Scientist: The target is a response regulator from Verrucomicrobium: MPVTSFPPLDQHVVSIAVVDDHSIICAVFRSIAEDTPGLTFAWSAPDVRQGAAALQRELPDLLVVDVNLPDGSGYELARQALQEHRSLKVLVVSTNEGRVYSEQAHKAGARGFVNKNTSPDELLHAINTIRSGGTYFNPALKEPGLA

The starting minibinder is: HEEGGGESEEERERRRRLRRMKSFLIMIMWQLAKIINRLERELERIEESEDGGDEDSEMIKRMLRFMIEVLEEMAEVLIEMLEAVRQQ

Here is the predicted structure of the unmutated complex.
Amino acid sequence: MPVTSFPPLDQHVVSIAVVDDHSIICAVFRSIAEDTPGLTFAWSAPDVRQGAAALQRELPDLLVVDVNLPDGSGYELARQALQEHRSLKVLVVSTNEGRVYSEQAHKAGARGFVNKNTSPDELLHAINTIRSGGTYFNPALKEPGLA
Amino acid sequence: HEEGGGESEEERERRRRLRRMKSFLIMIMWQLAKIINRLERELERIEESEDGGDEDSEMIKRMLRFMIEVLEEMAEVLIEMLEAVRQQ
């Protein structure tokens, strides 16, 4: 099956980068990217400063950002990165629970938010939804269709 | 076009087992990261507390640091196991 006319799913290789101060989280996302057709892993960084520097050297298609970083807020990193790079898509991840955190990610311009209490299968669903042009917020935003 | 199309039943079953093992490792790694995060937040809360200098608080902080250290070593092992499974 060489080429499908439409609809295209996974037509382009999407690069993923991760900013999280826990190497085990970075390894999970690397494994997801390397094992999923149409994804590649670009880089990981352990904090805001190194993530910002890595973005200047190699812009990914999707940036995964943890909210709590040792030297600052992942929301702020996401906001600044999106201001500088309009093509960038951001998925925010957090151990924080509650709709307020997904709403904060949405306000920062992220295409998604996933609580780390979810399953790895949900991480892949979020990635696939965002790379297809959609949004993924769990918990869902309060006002569907009004956001 | 036909090269390699003769994978045996045993090879298919082995690949399925490896995929299941990888998925299980990823689930454990994700859960472990969650636990480490919660312990780190509890340690931070105690360090910022006005009571953070008494004997009970110092004991709890030492316990939390030790637990985090052990779990981080476990995380390193899981990362190595995941890499080993990927190379199969």

Where do they meet?

Colleague: Two binder helices cover a hydrophobic patch formed by the target's Ile24, Ile25, Val28, Pro120 and Leu123. Target Glu34 and Asp35 border one side, and loops bearing His22, Thr95 and Lys116 the other. All structures and outcomes here are computed, not measured. Each candidate is compared with the reference, the best design so far.

Scientist: Are E40Q, L82V and R86I together expected to enhance or reduce affinity?

Colleague: Expected to reduce it. Binder Gln40 keeps the hydrogen bond to target His22 and removes a negative charge near target Asp21. But Ile86 cannot make arginine's salt bridge to target Glu34, and Val82 loses a faint contact. The lost bridge may outweigh a new one between binder Glu83 and target Arg30.

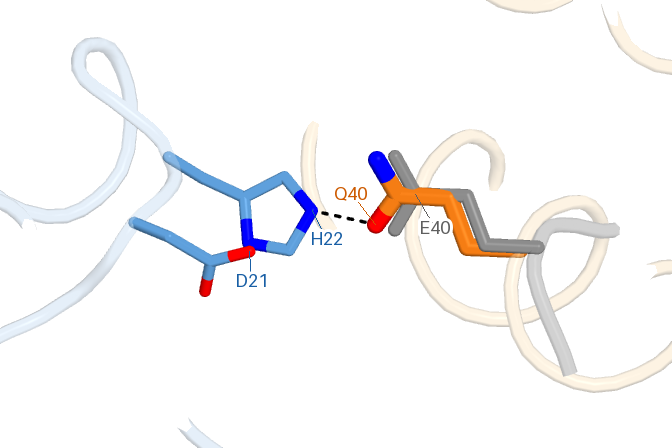
E40Q near target Asp21 and His22, with the old side chain gray, the new one orange and target residues blue. In every panel, a dashed line is a polar contact in that particular model; the text goes by what most predictions agree on, which may be fewer bonds.

Scientist: Suppose K22H, E40Q and R41K were present. Would this become a poorer binder?

Colleague: Yes, a poorer one, by prediction. The binder's His22 hydrogen-bonds to target Ser31 but, being mostly uncharged, gives up lysine's salt bridge to target Asp35. Gln40 no longer packs against target His22, while binder position 41 stays marginal.

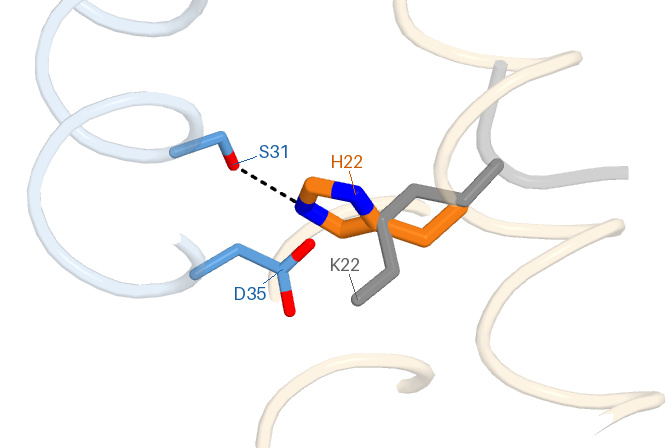
K22H beside target Ser31 and Asp35.

Scientist: Is binding gained or reduced with E40K, R41E and A75H?

Colleague: Greatly reduced, the model predicts. No reliable pose emerges, so the new contacts are unknown. Binder Ala75 sits against target Ile24, where histidine may not fit, but either charge reversal could also matter.

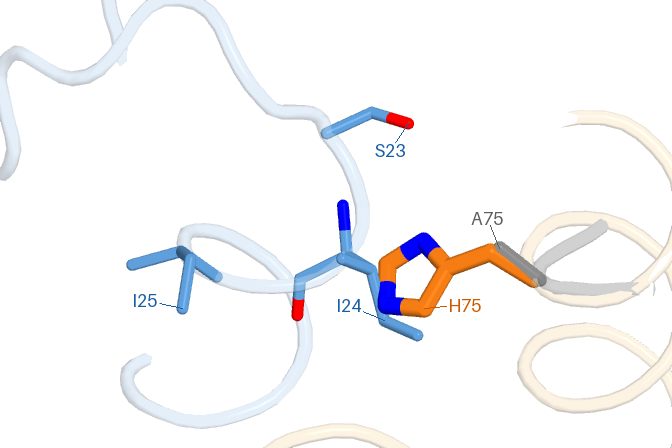
A75H laid onto the reference pose, near target Ser23, Ile24 and Ile25.

Scientist: Should A33K, K34S and R41I raise or lower affinity?

Colleague: They are expected to lower it sharply, again without a trustworthy pose. Binder Ala33 rests on target Ile25, and Lys34 on target Asn117. A long, charged lysine against that isoleucine is a plausible culprit.

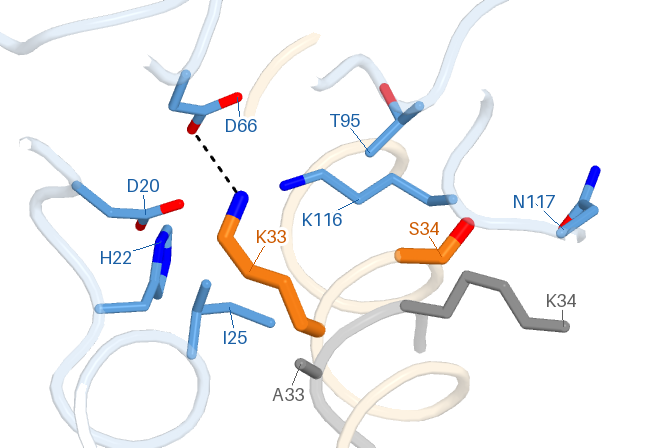
A33K and K34S near target Ile25, Lys116 and Asn117.

Scientist: With A75M and R86Y, would the binder be poorer?

Colleague: Yes, far poorer in the prediction, and its placement is uncertain. Tyrosine cannot replace the salt bridge to target Glu34. Both candidates enlarging binder Ala75 fare badly, suggesting little room beside target Ile24.

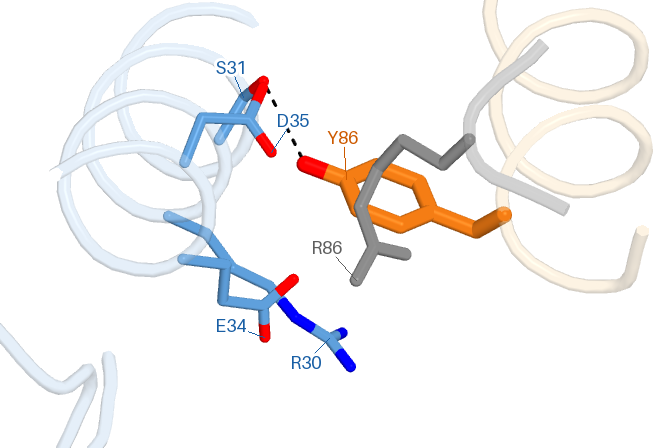
R86Y near target Arg30 and Glu34.

Scientist: Do A33S, N37D and L82F gain or lose binding?

Colleague: They lose it, as modelled. Binder Asp37 trades a hydrogen bond to target His22 for a salt bridge to target Lys116, and Phe82 meets target Ser31. Ser33 still touches target Ile25, though its hydroxyl may suit that nonpolar surface poorly.

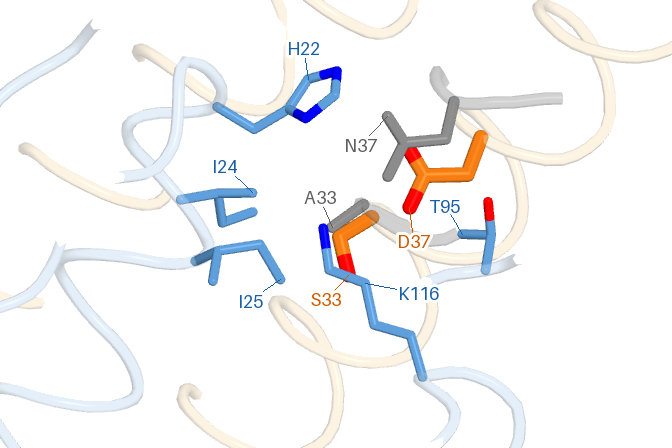
N37D and A33S near target His22, Ile25 and Lys116.

Scientist: Are L32A and I36V expected to enhance or reduce affinity?

Colleague: Expected to reduce it. Alanine is too short to keep binder Leu32's contact with target Ile24, and Val36 only grazes the target. Nearby packing shifts, and the salt bridge to target Asp35 disappears. I suspect the leucine helps seat the helix.

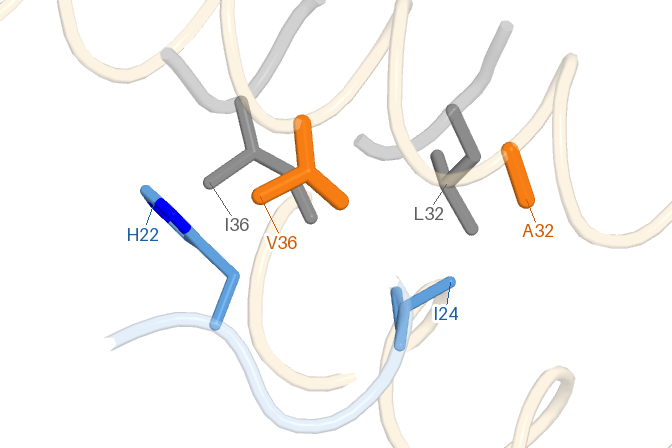
I36V and L32A beside target His22 and Ile24.

Scientist: Suppose I26V and K34F were present. Would it bind less well?

Colleague: No, it is predicted to bind better, and this becomes the reference. Binder Val26 keeps isoleucine's contacts with target Val28 and Pro120. Phe34 touches target Lys116 as well as Asn117. An aromatic ring can lie along lysine's hydrocarbon stem without charge repulsion, which may explain the gain.

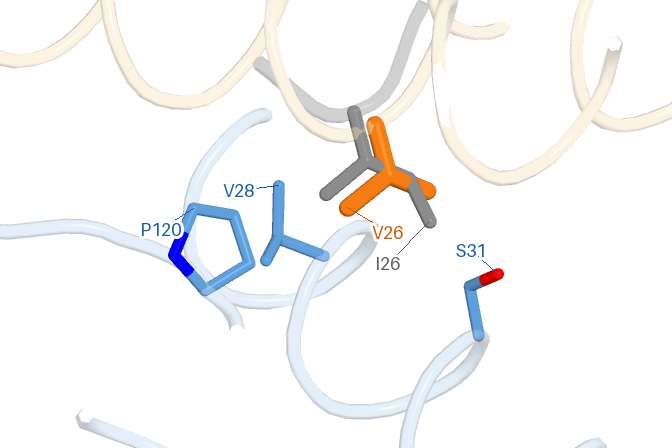
I26V beside target Val28 and Pro120.

Scientist: Is binding gained or reduced with L82Y and R86N?

Colleague: Reduced, computationally. Binder Tyr82 rests on target Ser31, but Asn86 merely brushes target Glu34. Removing a positive charge near target Arg30 apparently does not repay the lost salt bridge.

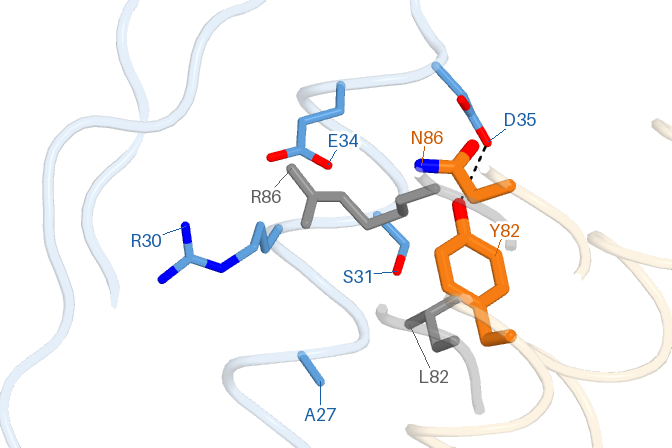
L82Y and R86N near target Arg30, Ser31 and Glu34.

Scientist: Which way should N37S and E83D move affinity?

Colleague: Neither way, by expectation, so the reference stays. Binder Ser37 touches target Thr95 as asparagine does, and Asp83 gives up only a faint contact with target Arg30.

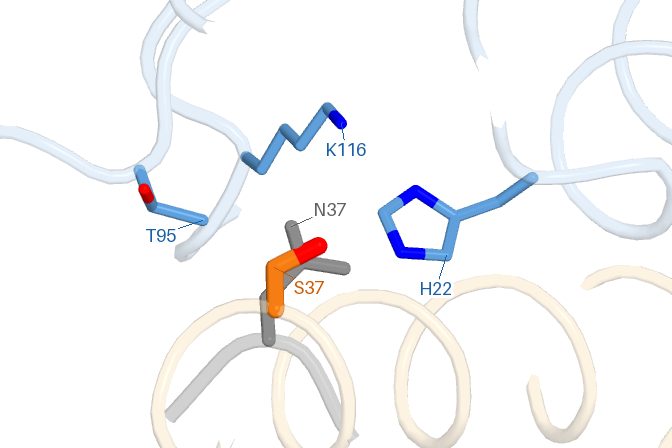
N37S near target His22, Thr95 and Lys116.

Scientist: Would A33G, N37S and E44K make a poorer binder?

Colleague: No, a better one in the model, and all three carry forward. The contacts don't explain it: binder Gly33 and Ser37 only skim the target, and Lys44 has no stable partner. Having no side chain at position 33 might let the helix settle more comfortably over target Ile25.

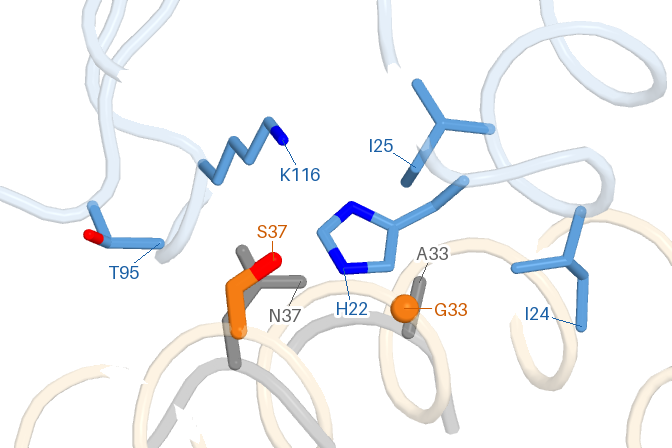
N37S and A33G near target Ile25, Thr95 and Lys116.

Scientist: Is binding gained or reduced with W30L, E40T and R41D?

Colleague: Gained, the prediction says, giving a new reference. Binder Leu30 loses tryptophan's hydrogen bonds to the target backbone and some packing, but still covers target Val28, Pro120 and Leu123. Thr40 stays against target His22 without a negative charge near target Asp21, and binder Glu72 takes over hydrogen bonding to that histidine. Asp41 hydrogen-bonds to target Asn68 and Thr95, where arginine reached Asn96. These polar changes may compensate for the smaller hydrophobic anchor.

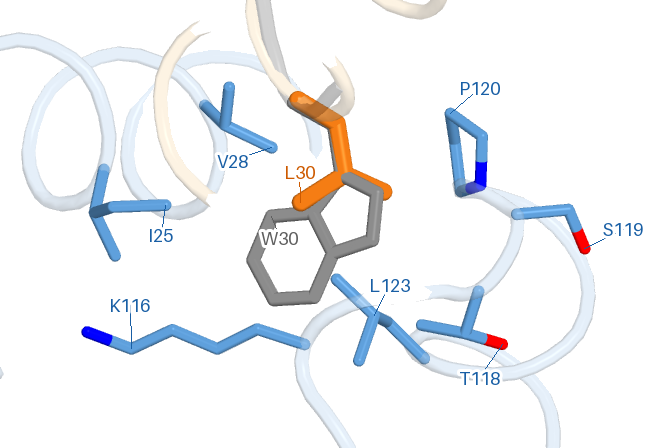
W30L among target Val28, Pro120 and Leu123.

Scientist: Are L30V, F34V and I36V expected to enhance or reduce affinity?

Colleague: Expected to reduce it. Binder Val30 no longer reaches target Thr118, Ser119 or Leu123, and Val34 loses target Thr95, while Val36 keeps target His22. The valines at 30 and 34 probably leave the interface underfilled.

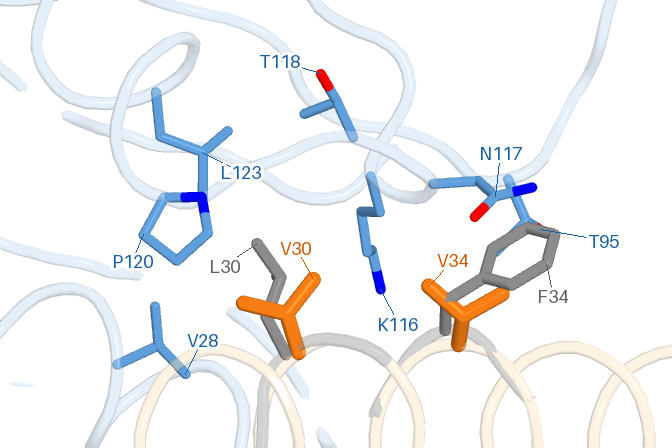
L30V and F34V near target Thr95, Lys116, Pro120 and Leu123.

Scientist: Suppose K22R, E48R and R86F were present. Would binding suffer?

Colleague: Yes, it is predicted to. Binder Arg22 preserves the salt bridge to target Asp35, and position 48 stays off the interface. Phe86 loses target Glu34, the likeliest cost, though packing also shifts along the first helix.

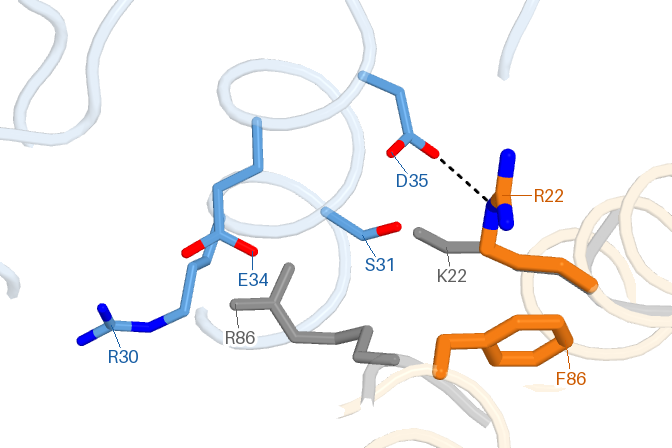
K22R and R86F near target Glu34 and Asp35.

Scientist: Do Q31M, S37E and E76Q gain or lose binding?

Colleague: They lose it, as computed. Binder Glu37 replaces serine's hydrogen bond to target Lys116 with a salt bridge, but approaches the target's acidic Asp20 and Asp66. Binder Asp41 also loses target Asn68, while Met31 and Gln76 make no lasting contact. Repulsion and crowding may outweigh the bridge.

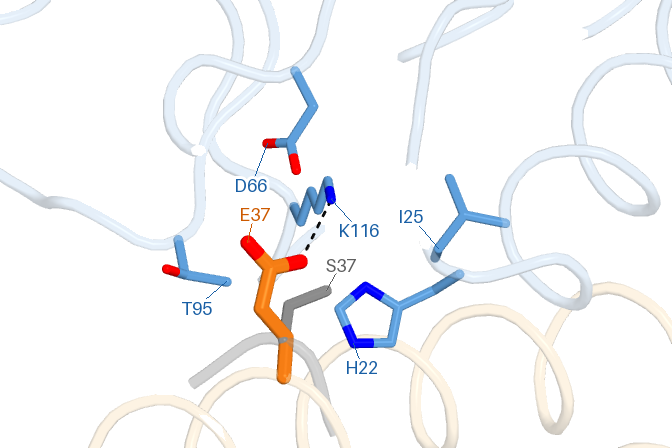
S37E near target Asp66, Thr95 and Lys116.

Scientist: Should L30M, S37R and R86A raise or lower affinity?

Colleague: They are expected to lower it greatly. Binder Met30 keeps leucine's contacts. Arg37 pairs with target Asp21 and Asp66 but sits near positive Lys116, and the bond from binder Glu72 to target His22 disappears. Ala86 also loses target Glu34. With both charges lining the target here, position 37 may accept neither comfortably.

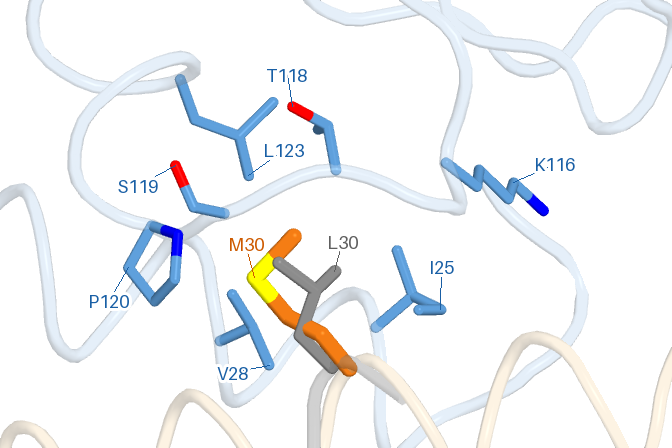
L30M among target Val28, Pro120 and Leu123.

Scientist: With D41E, K44E and I79M, would the binder be poorer?

Colleague: No, about as good as before in the prediction, so the reference stays. Binder Glu41 keeps the hydrogen bonds to target Asn68 and Thr95, and Met79 adds target Ala27 to its contacts with Ser23 and Ile24. That may offset losing two hydrogen bonds: binder Lys44 to the backbone of target Leu69, and binder Glu72 to target His22.

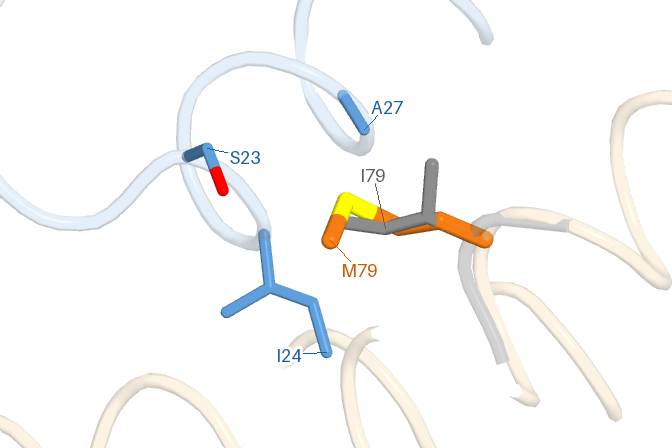
I79M beside target Ser23, Ile24 and Ala27.

Scientist: Which design is best overall?

Colleague: The one carrying I26V, W30L, A33G, K34F, N37S, E40T, R41D and E44K. It is predicted to bind far better than the start, with a confidently modelled interface.

Its sequence is: HEEGGGESEEERERRRRLRRMKSFLVMIMLQLGFIISRLTDELKRIEESEDGGDEDSEMIKRMLRFMIEVLEEMAEVLIEMLEAVRQQ

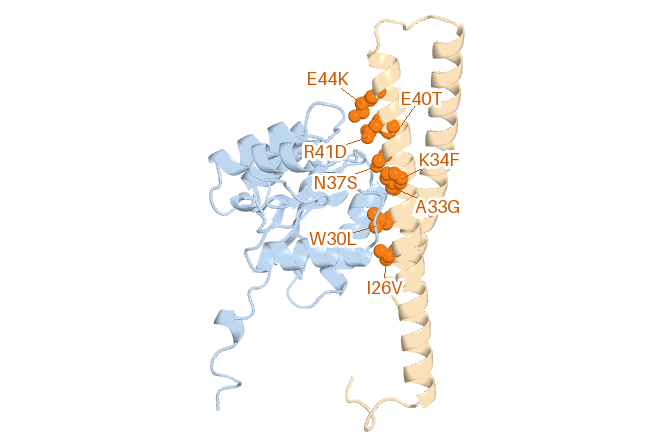
The final complex, with the target pale blue, the binder pale orange and side chains changed from the start as orange spheres.

Scientist: What does this target want from a binder?

Colleague: Every candidate combines edits, so single-position lessons are inferences. The predictions favor a hydrophobic core: binder Leu30 against target Val28, Pro120 and Leu123, binder Met29, Leu32 and Ile79 against target Ile24, and binder Phe34 along target Lys116. They favor very small residues at binder positions 33 and 75.

Around that core, they favor serine at 37 for target Lys116, neutral threonine at 40 for target His22, and an acid at 41 for target Asn68 and Thr95. Positive charges at binder 22 and 86 pair with target Asp35 and Glu34, and every candidate replacing Arg86 fares worse. The predictions argue against bulk at 33 or 75, either charge at 37, and shrinking 30 and 34 to valine or 32 to alanine.